# Nanobody design against Coccomyxa phosphatidyl-N-methylethanolamine N-methyltransferase

The target is phosphatidyl-N-methylethanolamine N-methyltransferase from Coccomyxa: MAAVDATTVASLTAPHLMYALIWFLPGLWKRAFSKPVKAFKVAATIGKALQFSAVMGWYVVKSREQGLKLDLLKVTWLQWGLFFGLVFLGQVLNIAVYQTLSTNGVYYGAKLGKKVAWKHGFPFNAVSHPQYLGAVLTIWGLTSLLWDVSPPGLTTLALYWSLLYAITAFWEQFL

The starting nanobody, numbered sequentially along the chain, is: EVQLVESGGGLVQAGGSLRLSCVASGIDISLRNFAWYRQPPGNERDWVATIKPLATQYADSVKGRFTVSRDNAKNTLYLQMNSLEPEDTATYYCWDETFAIWGQGTLVTVSS

Folding the sequences together gives this model.
């Protein structure tokens, strides 16, 4: 029996397969949807909700199986500080990407036939893929909060989820 | 290559004690999370204990009898098993949370 299950791994993976489909085969996406950027925005939002729900469901099921209960009194001030710091920084980067690139830039508009104004400045003057870094920081903020109160496997899932973002950043950068 | 190698299993009478070792290679065990699992004959692997840098967690069935520890200098995890019962008979595995890697297991048999 593995500490992590195939359903949770598949749920984390599926949105990144969709990102790959749209990146490498945008014609198929454009054929399926009359408003492809809006469709991608909706699908990406649902995909993010799926990922968080799957990890939450995994946490609840595994905690019940192992007789563990969430005890926030065991969470240290350092863990709270890391949580708030990492989530805050992650959300600043996410919001800054929207303000700099608009919806079309965030959701592959150039691949889907929309004009995207290329812009420089924050956040892109500091990092090359700020939205994905923001997501990874948020993942590790939550992982830090739950570090001592989670069933075994949370770090495995956090690393895999981070790897999915790294792979997505890789193909956007080089492919 | 990351490897985990368990040892210290054997035959022991009920009420007795054993200490299992899990030697890690290819990784540093400091600041990392590890777990012990056990697989009774004909059954699935069950969680036994978790060791984290600042915390330990135990299954209800082993609380007060088993103690997990680590020796960073030897890169080794330990499971001290006291007051053993026949129900503790199983193959015991250590598991690395970071890479999801299992050891080969060590058999513990507790006779009545």
């Amino acid at each position: 029996m593995a500490a992590v299950d195939a359903t949770t791994v598949a749920s984390l993976t599926a949105p990144h397969l969709m990102y790959a489909l749209i990146w490498f085969l945008p014609g198929l996406w454009k054929r399926a949807f009359s408003k492809p950027v809006k469709a991608f925005k909706v699908a990406a939002t649902i995909g993010k909700a799926l990922q968080f729900s799957a990890v939450m469901g995994w946490y609840v099921v595994k905690s019940r199986e192992q007789g563990l209960k969430l005890d926030l009194l065991k969470v240290t001030w350092l863990q709270w500080g890391l949580f708030f710091g990492l989530v805050f920084l992650g959300q600043v980067l996410n919001i800054a990407v929207y303000q700099t690139l608009s919806t079309n830039g965030v959701y592959y508009g150039a691949k889907l036939g929309k004009k995207v104004a290329w812009k420089h400045g924050f956040p892109f003057n500091a990092v090359s893929h700020p939205q994905y870094l923001g997501a990874v920081l948020t993942i590790w903020g939550l992982t830090s909060l739950l570090w001592d109160v989670s069933p075994p496997g949370l770090t495995t899932l956090a690393l895999y989820w981070s790897l999915l973002y790294a792979i997505t950043a890789f193909w956007e950068q080089f492919l | 290559e990351v490897q985990l190698v368990e040892s210290g299993g054997g035959l022991v009478q009920a009420g007795g004690s054993l200490r299992l070792s899990c030697v890690a290679s290819g990784i540093d065990i400091s600041l990392r999370n590890f777990a012990w699992y056990r697989q009774p004959p004909g059954n699935e692997r069950d969680w036994v204990a978790t060791i984290k840098p600042l915390a330990t967690q135990y299954a209800d069935s082993v609380k007060g009898r088993f103690t997990v520890s680590r020796d960073n200098a030897k890169n080794t995890l330990y499971l001290q098993m006291n007051s053993l019962e026949p129900e503790d008979t199983a193959t015991y595995y250590c598991w690395d949370e970071t890479f999801a890697i299992w050891g080969q297991g060590t058999l513990v048999t507790v006779s009545s």

All structures and outcomes here come from computational prediction, and none has been tested experimentally.

## Round 1

Mutating the binder from T to N at position 98 is predicted to be harmful. In CDR3, T98 only grazes target T156 and L159, yet with N98 the model cannot confidently place the binder. Such light contacts do not explain the setback. The starting design remains the current lead.

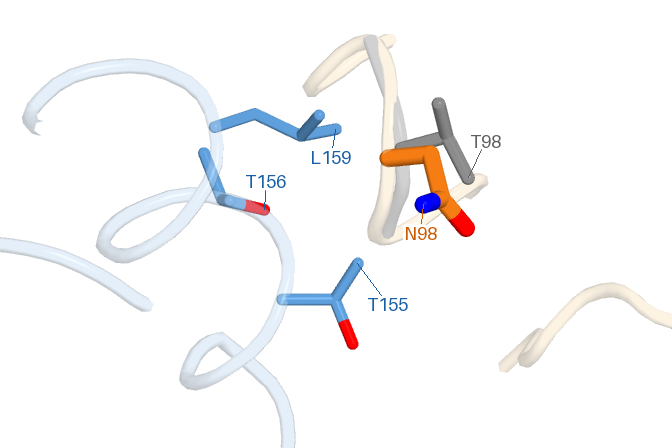
T to N at position 98, overlaid on the earlier pose near target T155, T156 and L159, with the old side chain gray, the new one orange and target residues blue. In every panel, a dashed line is a polar contact in that particular model; some don't hold up in repeat predictions, and the text doesn't count them.

## Round 2

Three CDR1 mutations, S to G at position 30, L to F at position 31 and R to G at position 32, are together predicted to be helpful. None of these positions contacts the target consistently before or after. The effect may come through loop shape, since glycine frees the backbone, but no single mutation can be credited. All three enter the current lead.

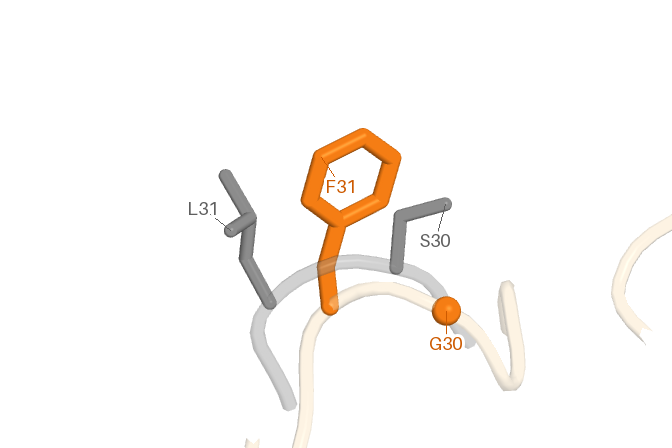
L to F at position 31 and S to G at position 30, with no target residue close enough to draw.

## Round 3

With Q to M at position 57, the nanobody is predicted to bind far worse. In CDR2, Q57 rests against target L68 and hydrogen bonds to the backbone of target S150. M57 yields no reliable binding geometry. Methionine has a similar reach but lacks the amide, so a polar tip may matter here. Q57 stays.

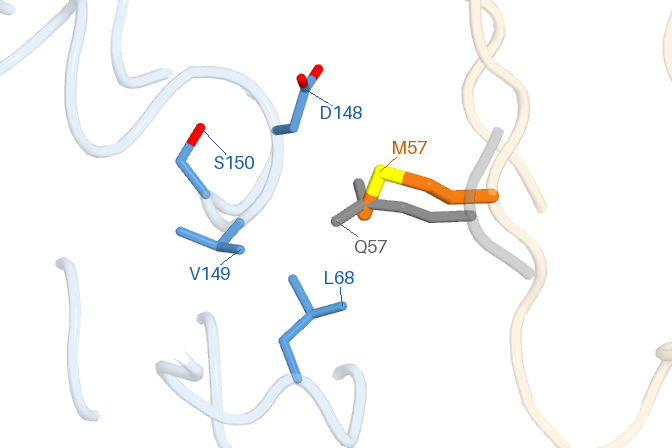
Q to M at position 57, with target L68, D148, V149 and S150.

## Round 4

Combining Q to D at position 57 with T to N at position 98 is predicted to be very harmful. Binder Q57 meets target L68 and S150, and T98 brushes L159, but the variant's placement is uncertain. Aspartate is shorter than glutamine and could be repelled by target D148. N98 is already unfavorable alone in round 1, so the blame cannot be divided. Neither is kept.

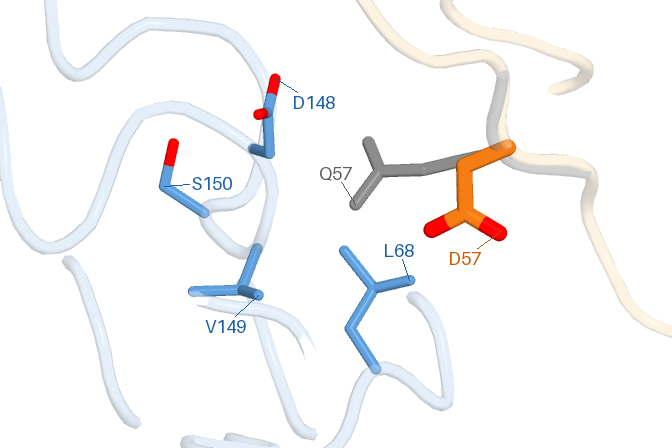
Q to D at position 57, overlaid on the earlier pose near target L68, D148 and S150.

## Round 5

The variant with K to R at position 52 is predicted to bind better. In CDR2, K52 hydrogen bonds to the backbones of target W147 and S150 and to the S150 side chain. R52 preserves these bonds and also lies against W147 and D148, although binder Q57 loses its bond to S150.

Arginine's broad, flat guanidinium group probably suits this loop because it offers several hydrogen bond donors, a packing surface and a positive charge beside an aspartate. R52 joins the current lead.

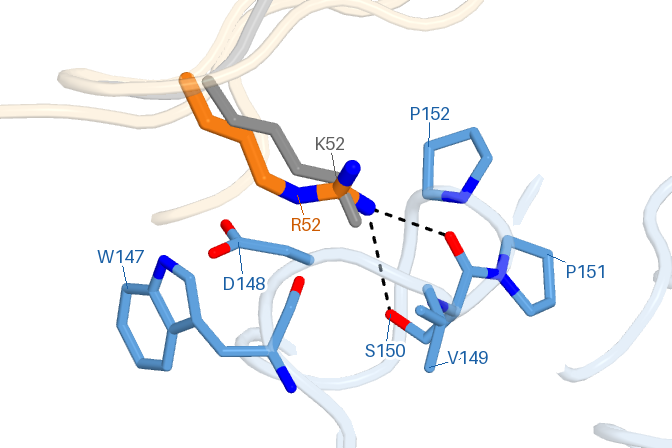
K to R at position 52, with the target stretch from W147 to P152.

## Round 6

A to R at position 55 and W to Y at position 95 are jointly predicted to be very harmful. In the current lead, CDR2 residue A55 touches target D148, while CDR3 residue W95 covers target A3, P152 and G153. The variant has no dependable pose. Arginine may be too bulky despite complementing the aspartate's charge, or tyrosine may cover too little surface. Both are dropped.

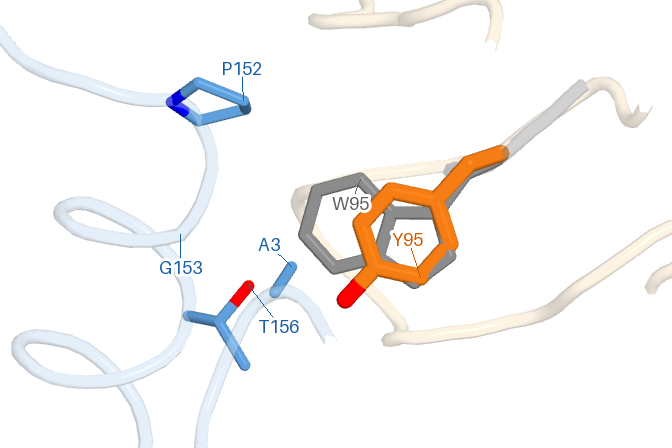
W to Y at position 95, overlaid on the earlier pose near target A3, P152 and G153.

## Round 7

Far worse binding is predicted for R to K at position 52 with A to V at position 100. Binder R52 grips the target's W147 to S150 loop, whereas A100, in CDR3, hardly reaches target T156. The model finds no convincing arrangement for the variant. Undoing the gain of round 5 probably contributes, and valine's share is unknown. The current lead stands.

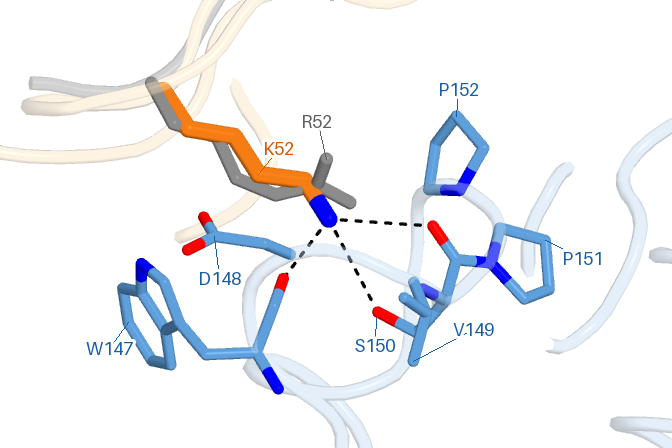
R to K at position 52, with target W147, D148, S150 and P152.

## Round 8

G to K at position 32, paired with R to K at position 52, is predicted to be strongly harmful. Binder G32 has no lasting target contact, while R52 engages target W147, D148 and S150. The variant cannot be placed with confidence. Losing arginine's packing may combine with a less flexible CDR1, though the effects are not separated. G32 and R52 stay.

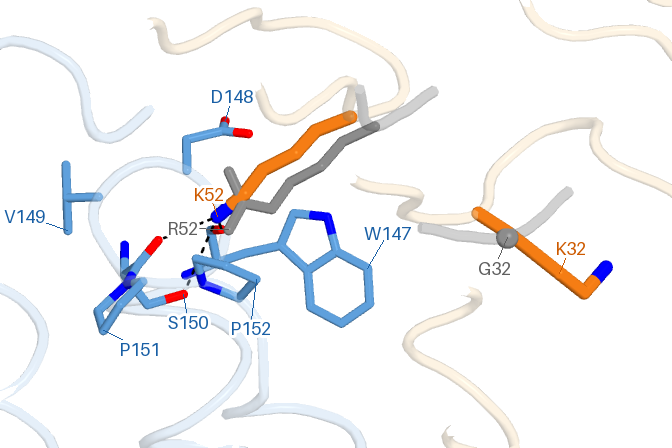
R to K at position 52 and G to K at position 32, with target W147 to P152.

## Round 9

A variant carrying N to M at position 33, T to V at position 50 and E to L at position 97 is predicted to bind much worse. Its pose is unreliable. In the current lead, N33 in CDR1 leans on target W147, and T50 in CDR2 skims P152.

E97, in CDR3, packs against target P152, G153 and T155 and hydrogen bonds to the backbone from G153 to T155 and to the T155 side chain. Its carboxylate appears to cap the start of a helix, where backbone NH groups need partners. Leucine cannot do this, making it the likeliest cause, though it is not tested alone. None of the three is kept.

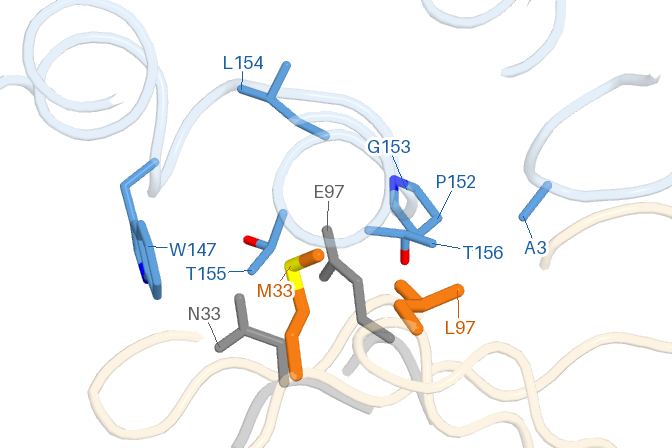
E to L at position 97 and N to M at position 33, overlaid on the earlier pose near target W147 and P152 to T156.

## Round 10

Three CDR2 mutations, R to K at position 52, A to G at position 55 and Q to L at position 57, are predicted to be very harmful together. Binder R52 holds target W147, D148 and S150, A55 touches D148, and Q57 sits loosely by L68 and D148 to S150. No trustworthy pose emerges for the variant. Removing packing surface and polar groups around one target loop may be too much at once. The current lead is unchanged.

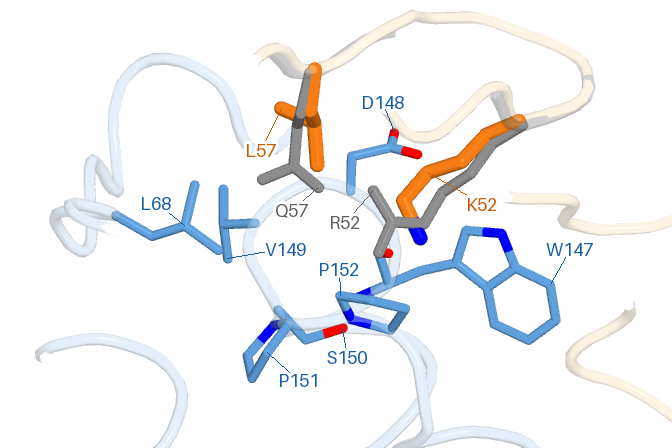
R to K at position 52 and Q to L at position 57, overlaid on the earlier pose near target L68 and W147 to P152.

## Round 11

With N to Y at position 33 and T to L at position 98, binding is predicted to be far worse. Binder Y33 keeps the contact with target W147 and adds a hydrogen bond to D148. L98 packs against target L159, which T98 only grazes, and framework Y37 gains contact with target A3.

However, binder R52 loses its packing against W147, and A55 loses D148. The larger side chains may shift CDR2 on the target, costing more than the new contacts provide. Both mutations are discarded.

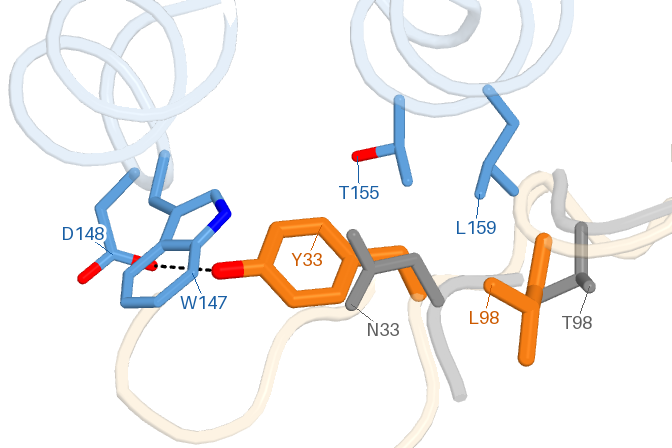
N to Y at position 33 and T to L at position 98, with target W147, D148, T155 and L159.

## Round 12

R to K at position 52, E to D at position 97 and T to V at position 98 are collectively predicted to be harmful. Binder K52 retains the hydrogen bonds but no longer packs against target W147, while V98 makes firmer contact with L159.

Binder D97 still bonds to target G153 and T155 and adds bonds to T156, but gives up P152 and the backbones of L154 and T155. The shorter acid may cap the helix less well, although the lysine could also account for the decline. The current lead holds.

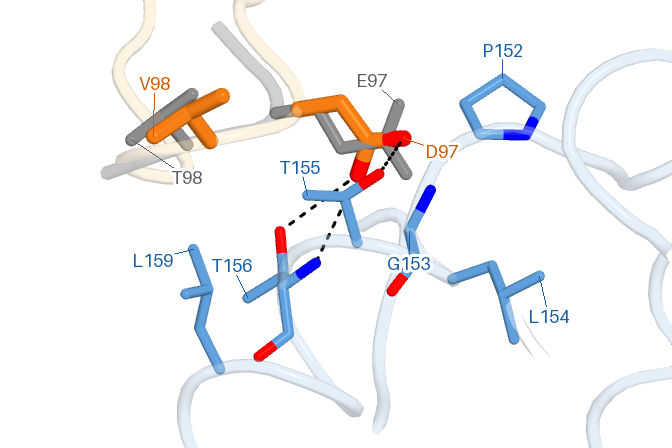
E to D at position 97 and T to V at position 98, with target P152 to T156 and L159.

## Round 13

The pair F to Y at position 34 and A to S at position 55 is predicted to be helpful. CDR1 position 34 makes no steady target contact with either ring. Where binder A55 simply touches target D148, S55 hydrogen bonds to it. A hydroxyl that partners the carboxylate with little added bulk is a plausible explanation, but Y34 could contribute indirectly. Both pass into the current lead.

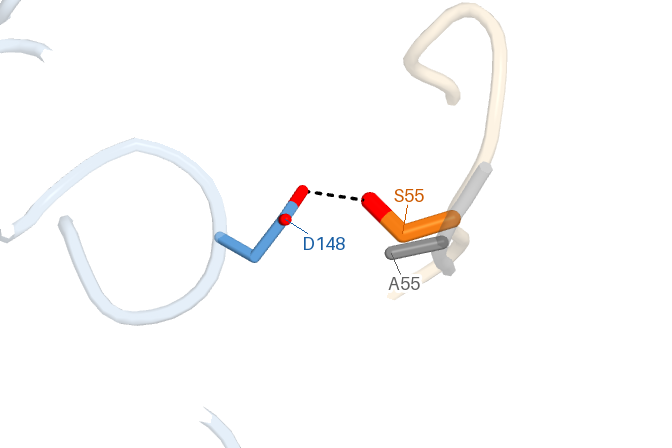
A to S at position 55, with target D148.

## Round 14

Changing W to L at position 95 is predicted to be very harmful. Binder W95 spans target A3, P152 and G153, and with L95 the model no longer settles on a pose. Proline and glycine often pack well against a broad aromatic face, so hydrophobicity alone is probably insufficient here. W95 is retained.

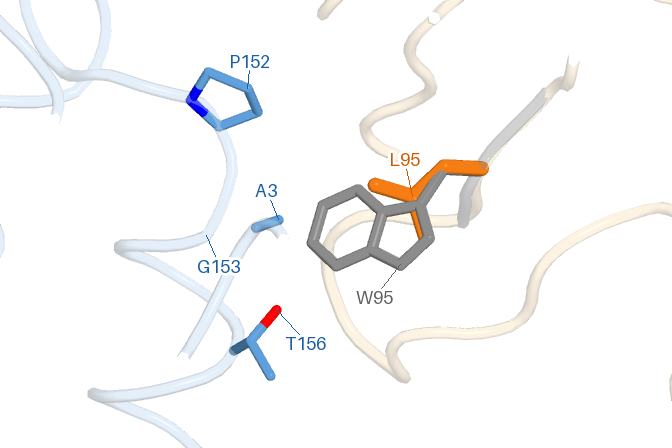
W to L at position 95, overlaid on the earlier pose near target A3, P152 and G153.

## Round 15

The nanobody with S to Y at position 55 is predicted to bind far worse. Binder Y55 touches target D148 without serine's hydrogen bond, and R52 loses its packing against W147 and D148. Binder W102 gains contact with target A2, apparently too little to compensate. The ring likely crowds a spot suited to small residues, so S55 stays.

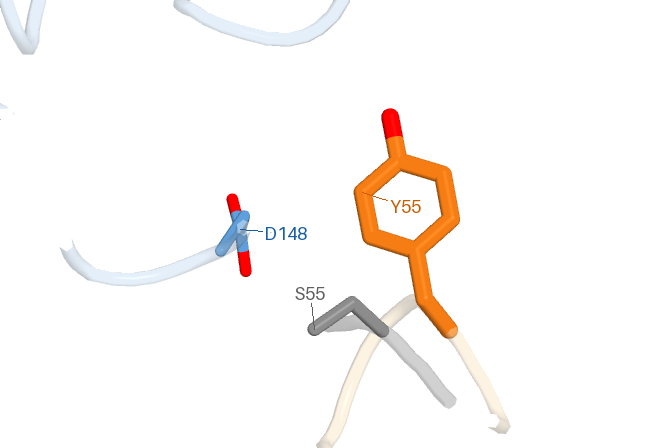
S to Y at position 55, with target D148.

## Round 16

W to F at position 95 together with T to I at position 98 is predicted to be strongly harmful. In the current lead, W95 covers target A3, P152 and G153, and T98 just reaches L159. The variant's placement is uncertain. Isoleucine's part is unresolved, but the result fits the other replacements at position 95, all smaller than tryptophan. Neither mutation is adopted.

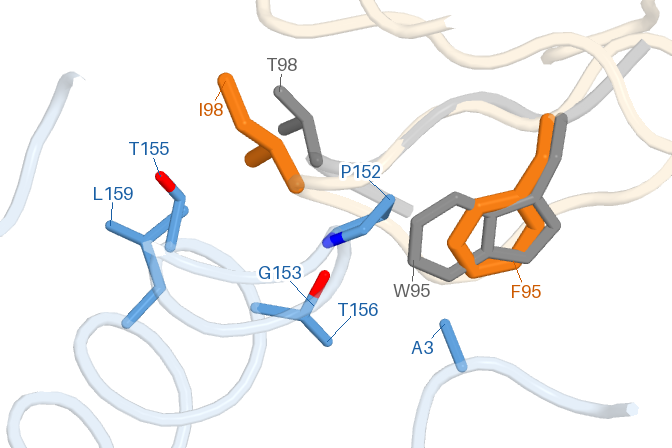
W to F at position 95 and T to I at position 98, overlaid on the earlier pose near target A3, P152, G153 and L159.

## What the target wants from a binder

The best design overall comes from round 13: EVQLVESGGGLVQAGGSLRLSCVASGIDIGFGNYAWYRQPPGNERDWVATIRPLSTQYADSVKGRFTVSRDNAKNTLYLQMNSLEPEDTATYYCWDETFAIWGQGTLVTVSS

It carries G30, F31, G32, Y34, R52 and S55, has a confidently modelled interface, and is predicted to bind far better than the starting nanobody.

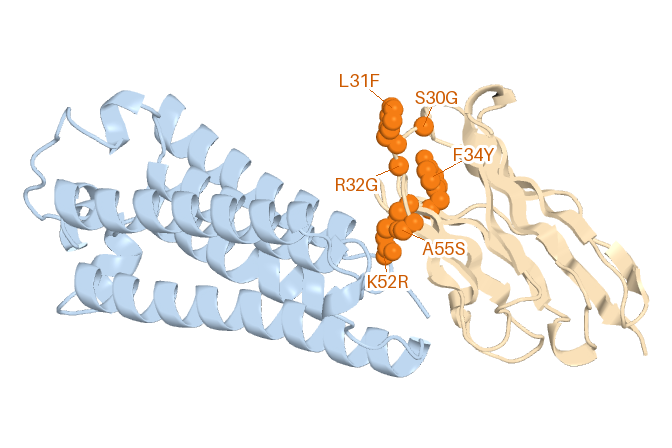
The whole final complex, with the target pale blue, the binder pale orange and side chains that differ from the start as orange spheres.

The predictions favor a binder that surrounds the target stretch from W147 to T156. On the CDR2 side, they prefer arginine at position 52 to bond with the backbone and pack against W147 and D148, a small residue such as serine at 55 beside D148, and glutamine at 57 by target L68. In CDR3, they favor tryptophan at 95 over target A3, P152 and G153, and glutamate at 97 at the start of the helix, though E97 is only ever mutated alongside other residues.

Binder N33 supports the interface at target W147, and A35, Y37 and W47 gather around P152, with W47 also reaching Q66 and L68. The CDR1 combination of G30, F31 and G32 is favored without steady target contact.

The predictions argue against bulk at position 55, smaller side chains at 95, lysine at 52, and replacing Q57 or E97. No variant that replaces T98 improves on its lead. Extra contacts are best treated with caution when they come at the expense of R52's packing against the target loop.